Student: The binder covers a mostly helical surface of its target, a ParE-like toxin domain-containing protein from Poribacteria bacterium, along with a little strand and loop. The binder is an antibody Fv, numbered sequentially along each chain.

The target sequence is: MEHIPDEDFWEFAEKLPRKIQKRIPQKFELLRRHPRHPSLNFKKVGPRLWSIRITKGYRALALEKDDTFVWNWVGKHDEYMRRIP

The starting design is: VH: EVQLVQSGAEVKKPGESLKISCKGSGYNSIRYPIAWVRQMPGKGLEWMGMIGLKKGRTRYSPSFQGQVTISADKSITTAYLQWSSLKASDTAMYYCARVNRVFRKLLDYWGQGTLVTVSS VL: DIVMTQTPLSSPVTLGQPASISCRSSQSLSEPDVETTLSWLQQRPGQPPRLLIYKASDRFSGVPDRFSGSGAGTDFTLKISRVEAEDVGVYYCMQNDQLPLTFGGGTKVEIK

Modelled complex:
């Protein structure tokens, strides 16, 4: 399984607090090596829609296509709740 | 294999325009920004800016803002560095490098360089 | 802007002996639970830079294990355990934490 943050993901990311931005690379490394690590909370939250936890207050979303997860959004938990079914 | 191939060396006069290129291959080019780095003769490295190939979004170093134009053509996976009016002080080696944003803004693969010489 | 300061400017080394290069950043590149954003580049004579070390201590693909990086905060070190003829060149540290990306001034490694 391949995990790819796209250009839209990074555009959302750069608007976040710097502290949050700095944690993103570490979470993606962990996701690739240990996708079931408890801190990630990697789970399906809708049809082809998956999420991970960046921090307590921040989440990222991906669309699954074939064997690839394209991560296209990251933001606050309140906005995340509005984007999942 | 990841490759960044730059256009060939240029000899120009002050006041002339120039556009040099950097083509990425061996990876999904639209997912990685391309950075431009200057190395003046006998000097160190200077980051000039970068561009995302999917949307063409640019970021410039303050030292180069307004001095150069960075652009891209995603259909041929190519980034460009452009001057409207060259100065003798633009004489330098210019490198492109791939930006890996998963490791923050890591410059992981580099092009071979384009030597630009500006003299009367 | 984060200023990167390298020492020494030149490091003449006897073949097979170790070399050590220091880099200091004007701001910390380390934070709790965050990757260190310090990289090392090698530029052999007449060649483009290439990535050696990222995250202060991780070797990039194809880099021999005689190269090692260490450090945290504002102080970082690149070591070459046994210098070979092919290691001649200029070494740069770089911070990839914030824009603009900035480099150290370079350290020339040469065989004496």

How should I read the trials?

Tutor: Every structure and every change in binding here is computed, and none is measured. Each trial makes a swap or two in the best design so far, the template, and is compared with it.

Student: The first swap is VL D33G, in CDR-L1. What does Asp33 touch, and what happens without it?

Tutor: The starting design has no reliable placement on the target, so its contacts are unknown. The variant scores about level with the template, which stays. Gly33 makes no consistent contact with the target.

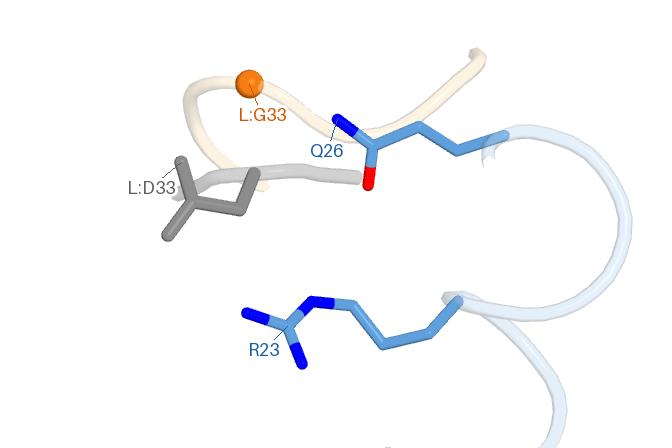
VL D33G is shown near target Arg23 and Gln26, with the old side chain gray, the new one orange and target residues blue. Here and below, any dashes link polar atoms that lie close in one sampled model; the text counts only contacts that most of the models share.

Student: What about VH G52H and K55N together, in CDR-H2?

Tutor: The old contacts are again unknown. This pair is disfavored by the calculation and dropped. Its placement is uncertain too, so the added bulk cannot be separated from the lost charge.

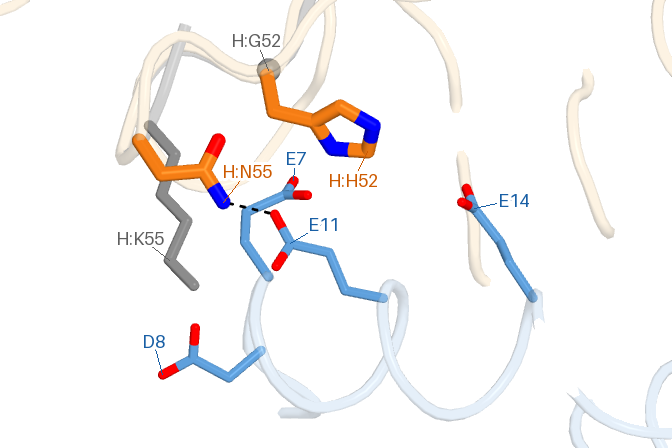
VH G52H and K55N are shown with target Glu7, Asp8, Glu11 and Glu14.

Student: VL E31W puts a large aromatic ring into CDR-L1. How does it fare?

Tutor: Glu31 has no known partner. The variant scores below the template and has no settled position on the target, so contacts offer no explanation.

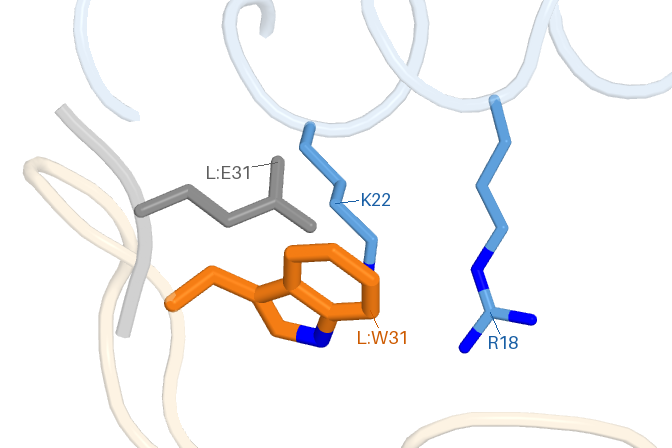
VL E31W is shown with target Arg18 and Lys22.

Student: And VH G52D on its own?

Tutor: The calculation disfavors it, again without a dependable placement. Both variants that replace Gly52 fall behind, which may reflect a need for glycine's small size or flexibility, though the earlier one includes a second swap.

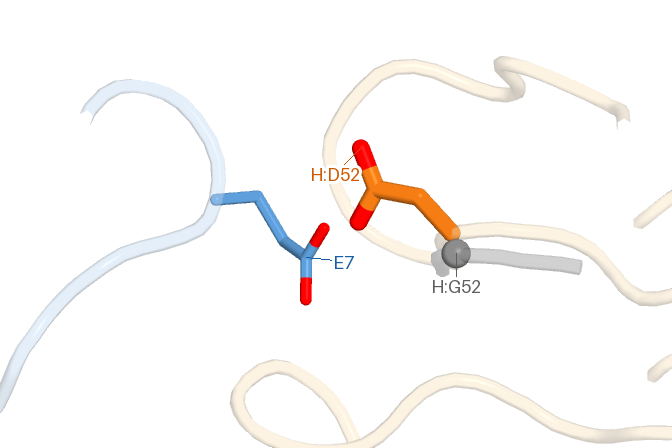
VH G52D is shown with target Glu7.

Student: VL D97R reverses a charge in CDR-L3. What follows?

Tutor: Asp97 cannot be assigned contacts in this template. The swap scores below it, and Arg97 cannot be placed either. Repulsion from basic target residues is possible, but only a guess.

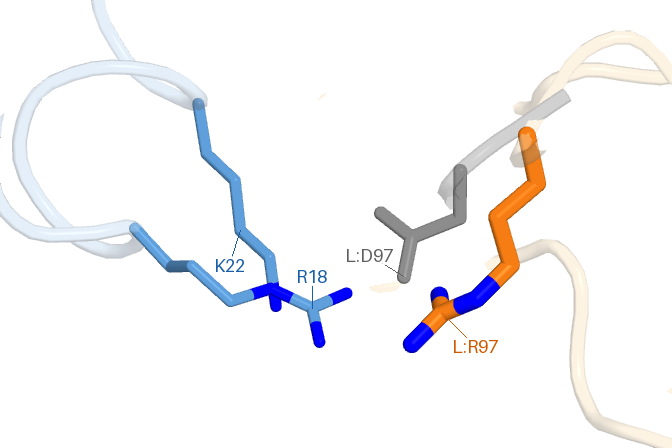
VL D97R is shown with target Arg18 and Lys22.

Student: Back in CDR-L1, what does VL D33L do?

Tutor: It is disfavored, and the complex remains ill defined. Since glycine is tolerated here, the cost may come from adding a hydrophobic branch more than from removing the acid.

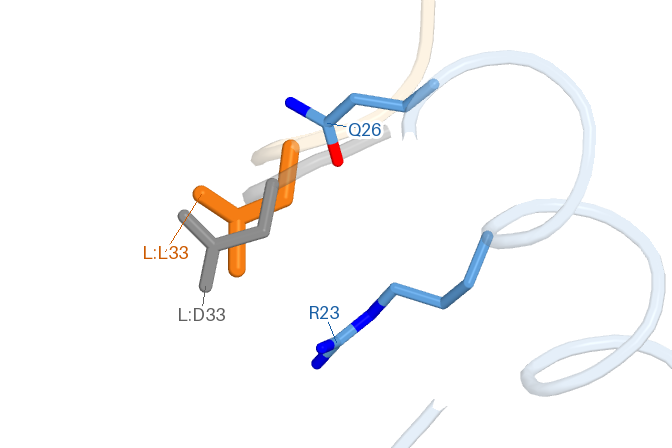
VL D33L is shown with target Arg23 and Gln26.

Student: How about VL E35W, in the same loop?

Tutor: What Glu35 touches is unknown. This variant scores above the starting design and becomes the template. Trp35 lies against target Pro25, Gln26 and Glu29, with a backbone hydrogen bond to Gln26. Its broad ring probably covers this helix face well, whereas glutamate could be repelled by Glu29.

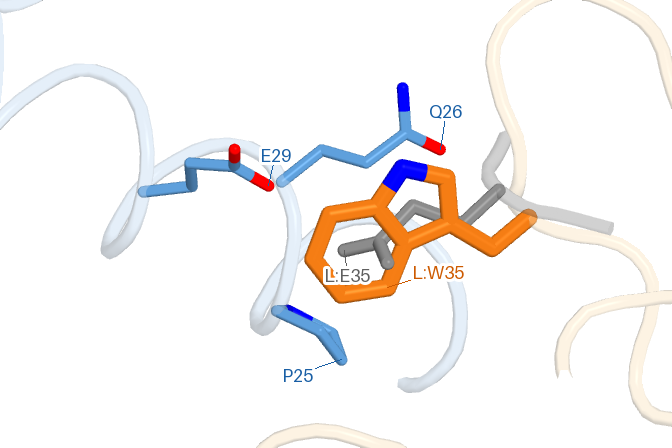
VL E35W is shown with target Pro25, Gln26 and Glu29.

Student: VH R31D reverses a charge in CDR-H1. What is the arginine doing?

Tutor: Arg31 forms a salt bridge with target Glu2 and rests against Ile4. The swap is disfavored and set aside. The binder no longer has a reliable placement, plausibly because a short acid both repels Glu2 and offers Ile4 little surface.

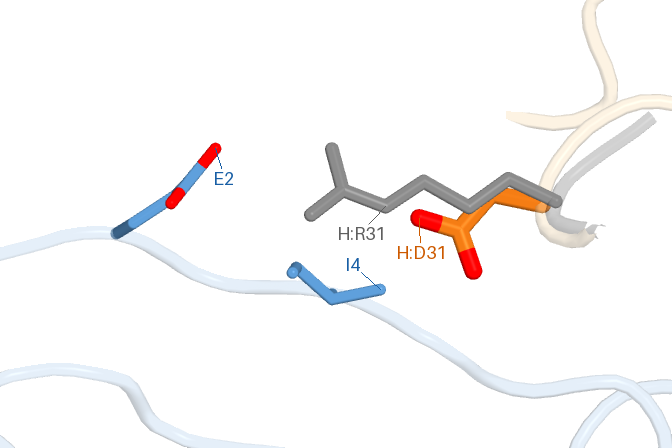
VH R31D is shown with target Glu2 and Ile4.

Student: And VH R31Y, replacing that same arginine at target Glu2 and Ile4?

Tutor: It scores far above the template and is carried forward. Tyr31 packs against target Ile4 and Asp6, with no salt bridge to Glu2. Taken with the aspartate result, this suggests that covering the Ile4 patch matters more than pairing charges.

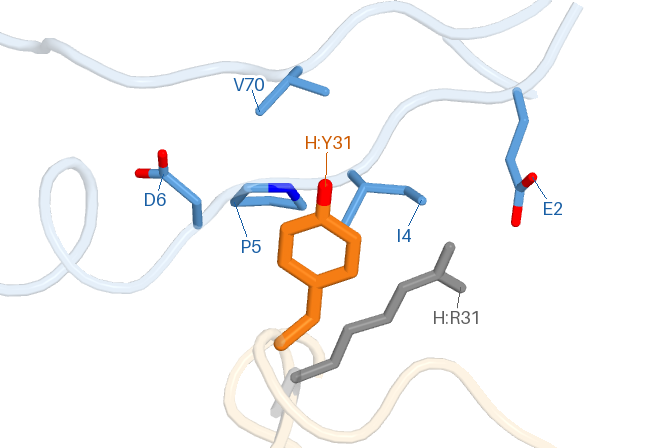
VH R31Y is shown with target Glu2, Ile4, Pro5, Asp6 and Val70.

Student: What happens with VL T37F, in CDR-L1?

Tutor: Thr37 has no lasting contact with the target. The calculation favors the swap, so it joins the template. Phe37 reaches target Pro25, and an aromatic ring against proline is a likely source of the gain.

Elsewhere, VL Asp97 gains a salt bridge to target Lys22, VL Gln98 meets Arg18, and the backbone hydrogen bond between VL Trp35 and Gln26 reappears. VH Arg104 also loses contact with target Lys22, which may relieve repulsion between their positive charges.

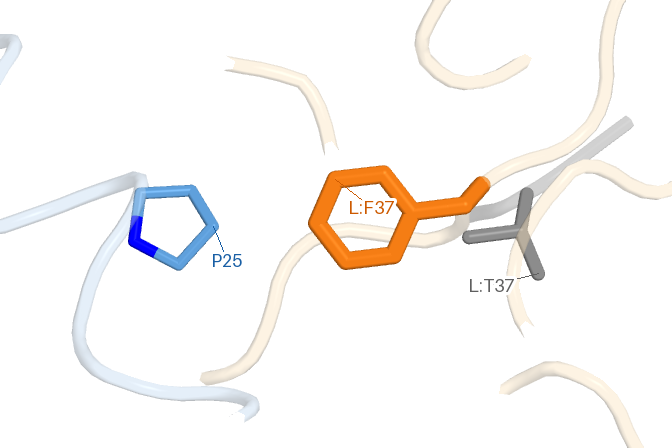
VL T37F is shown with target Pro25.

Student: VL V34G removes a side chain from that loop. Does it matter?

Tutor: Val34 sits against target Lys22. The variant scores below the template, so valine stays. Gly34 only grazes target Gln26, VL Trp35 loses its hydrogen bond there, and VH Arg104 comes off Pro25. A new salt bridge from VL Asp33 to target Arg23 does not compensate. Valine probably supplies packing and steadies the loop.

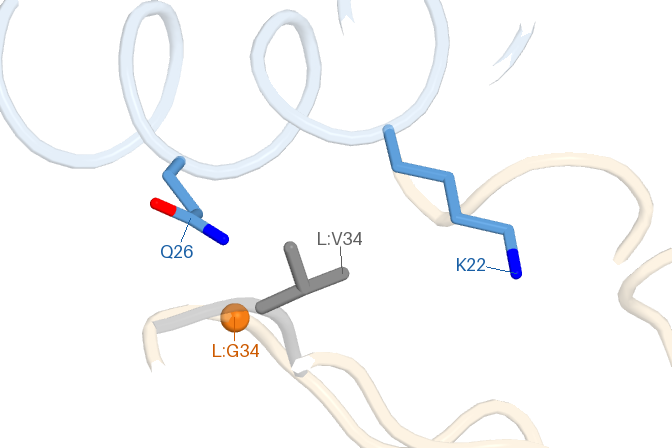
VL V34G is shown with target Lys22 and Gln26.

Student: What about VH K105Y in CDR-H3 together with VL Q98W in CDR-L3?

Tutor: Lys105 has no regular partner, while Gln98 rests on target Arg18. The pair is strongly favored by the calculation, and both swaps enter the template. Trp98 keeps the Arg18 contact, and Tyr105 just brushes target Glu14. Tryptophan suits an arginine's flat, charged group, but neither swap is tested alone, so neither can take the credit.

The surroundings shift as well. VH Arg57 gains a backbone hydrogen bond to target Glu7, VL Phe37 reaches Lys22, and VH Arg104 is no longer close to the like charge of Arg18. In exchange, VH Lys55 loses its packing on target Glu11, and VL Glu31 its salt bridge to Lys22.

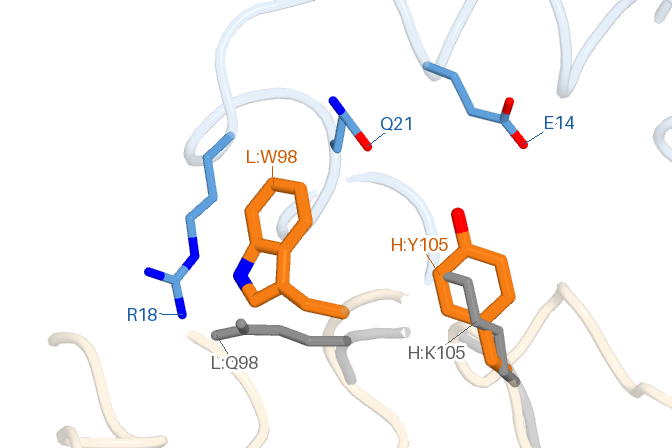
VL Q98W and VH K105Y are shown with target Glu14, Arg18 and Gln21.

Student: VL D33E lengthens the acid in CDR-L1. What is the effect?

Tutor: Asp33 has a backbone hydrogen bond with target Gln26. The calculation is essentially indifferent, and the template is unchanged. Glu33 keeps that bond, although VL Phe37 slips off target Lys22. With charge and bond preserved, side-chain length seems to matter little.

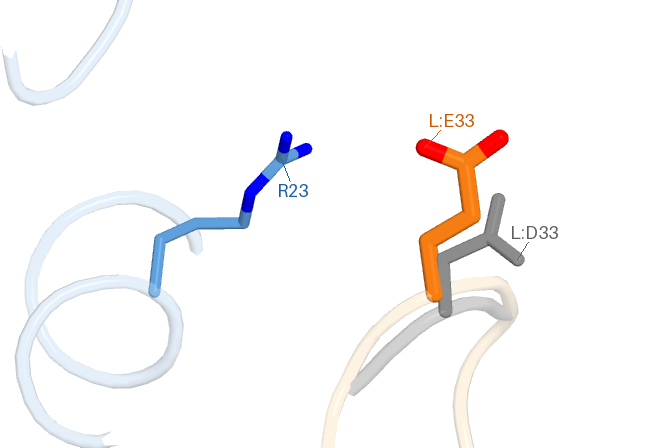
VL D33E is shown with target Arg23.

Student: How do VH R104L, in CDR-H3, and VL D33Y do together?

Tutor: Arg104 hydrogen bonds to target Gln21 and lies against Pro25, while Asp33 has its bond with Gln26. The combination scores below the template. Leu104 only skims target Gln21, Lys22 and Pro25, Tyr33 retains the backbone bond, and VL Glu31 regains its salt bridge to Lys22. Losing arginine's reach and polar tip is a plausible cause, but tyrosine may contribute, since leucine at VL 33 is also disfavored.

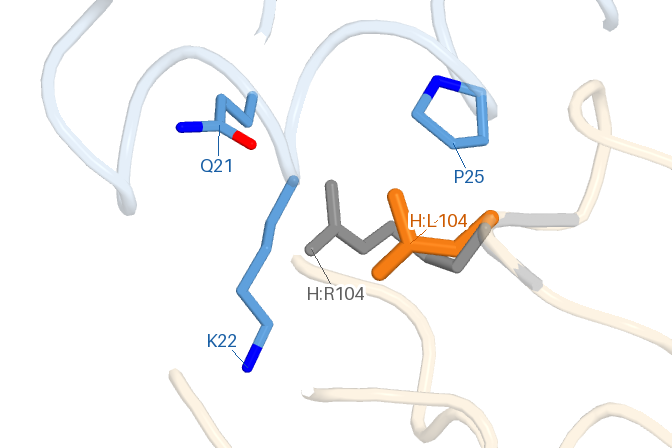
VH R104L is shown with target Gln21, Lys22 and Pro25.

Student: And VH R104P with VL W98V?

Tutor: These replace the arginine at target Gln21 and Pro25 and the tryptophan on Arg18. The calculation disfavors the pair, and neither is kept. Pro104 makes no stable contact, and Val98 hardly reaches Arg18. VL Phe37 and Asp97 stop packing against target Lys22, although VH Tyr31, Lys55 and Val102 pick up target Val70, Glu11 and Trp10, respectively. Both new side chains may be too short, and proline may reshape the loop, but their effects cannot be separated.

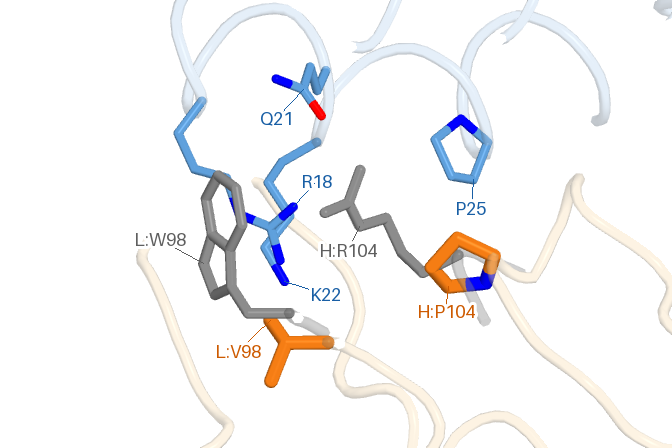
VL W98V and VH R104P are shown with target Arg18, Gln21, Lys22 and Pro25.

Student: VL D97N turns an acid into its amide. How does that compare?

Tutor: Asp97 packs against target Lys22 and forms a salt bridge with it. The variant scores far below the template, so aspartate stays. Asn97 holds no steady contact. VH Arg59 also loses its salt bridge to target Glu14, and VH Arg104 leaves Gln21 and Pro25. New contacts from VH Asn28 to target Glu2 and Ile4, and from VH Tyr31 to Val70, do not make up for this.

Asparagine is nearly the same size as aspartate, so the negative charge probably anchors this region. That also fits the result for VL D97R.

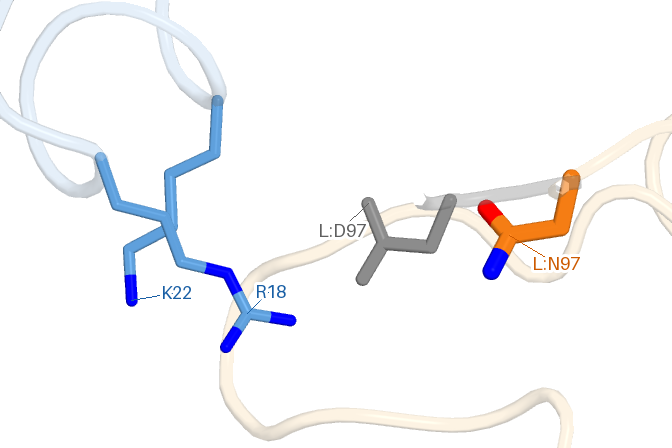
VL D97N is shown with target Arg18 and Lys22.

Student: Which design is best overall?

Tutor: The one carrying VH R31Y and K105Y with VL E35W, T37F and Q98W. It scores far above the start, and its interface is predicted with confidence.

Its sequence is: VH: EVQLVQSGAEVKKPGESLKISCKGSGYNSIYYPIAWVRQMPGKGLEWMGMIGLKKGRTRYSPSFQGQVTISADKSITTAYLQWSSLKASDTAMYYCARVNRVFRYLLDYWGQGTLVTVSS VL: DIVMTQTPLSSPVTLGQPASISCRSSQSLSEPDVWTFLSWLQQRPGQPPRLLIYKASDRFSGVPDRFSGSGAGTDFTLKISRVEAEDVGVYYCMQNDWLPLTFGGGTKVEIK

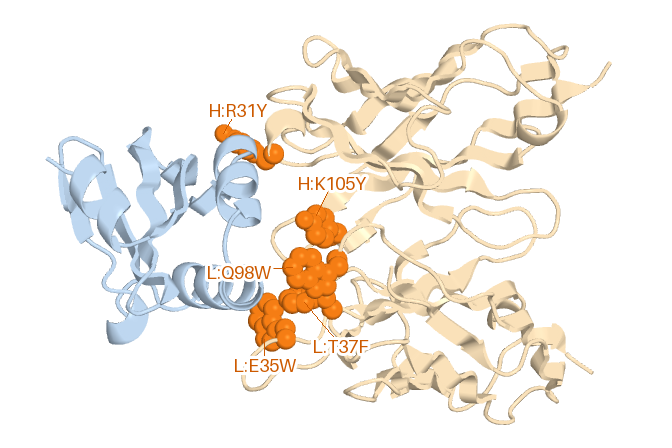
The whole final complex is shown with the target pale blue, the binder pale orange and the side chains that differ from the start as orange spheres.

Student: So what does this target want from a binder?

Tutor: The predictions favor matched charges with aromatic packing alongside. In the model, the target's acidic stretch meets basic VH residues: Lys54 pairs with Asp6 and Asp8, Lys55 with Asp8 and Glu11, and Arg57, Arg59 and Arg101 with Glu14. None of these is tested alone. Nearby, a ring at VH 31 is favored over target Ile4, and VH Val102 covers Pro5.

Along the target helix from Arg18 to Glu29, the predictions favor an acid at VL 97 for Lys22, aromatic rings at VL 35 and 37 around Pro25, and valine over glycine at VL 34. VL Trp98 on Arg18, VH Arg104 at Gln21 and VH Tyr105 have support only from paired swaps.

For predicted binding, avoid neutralizing or reversing VL Asp97, putting an acid at VH 31, replacing VH Gly52, or shortening the side chains that pack against that helix. Bulk is not favored everywhere: tryptophan at VL 31 and leucine at VL 33 both score below the starting design. Large rings are best supported where they have a target surface to lie against.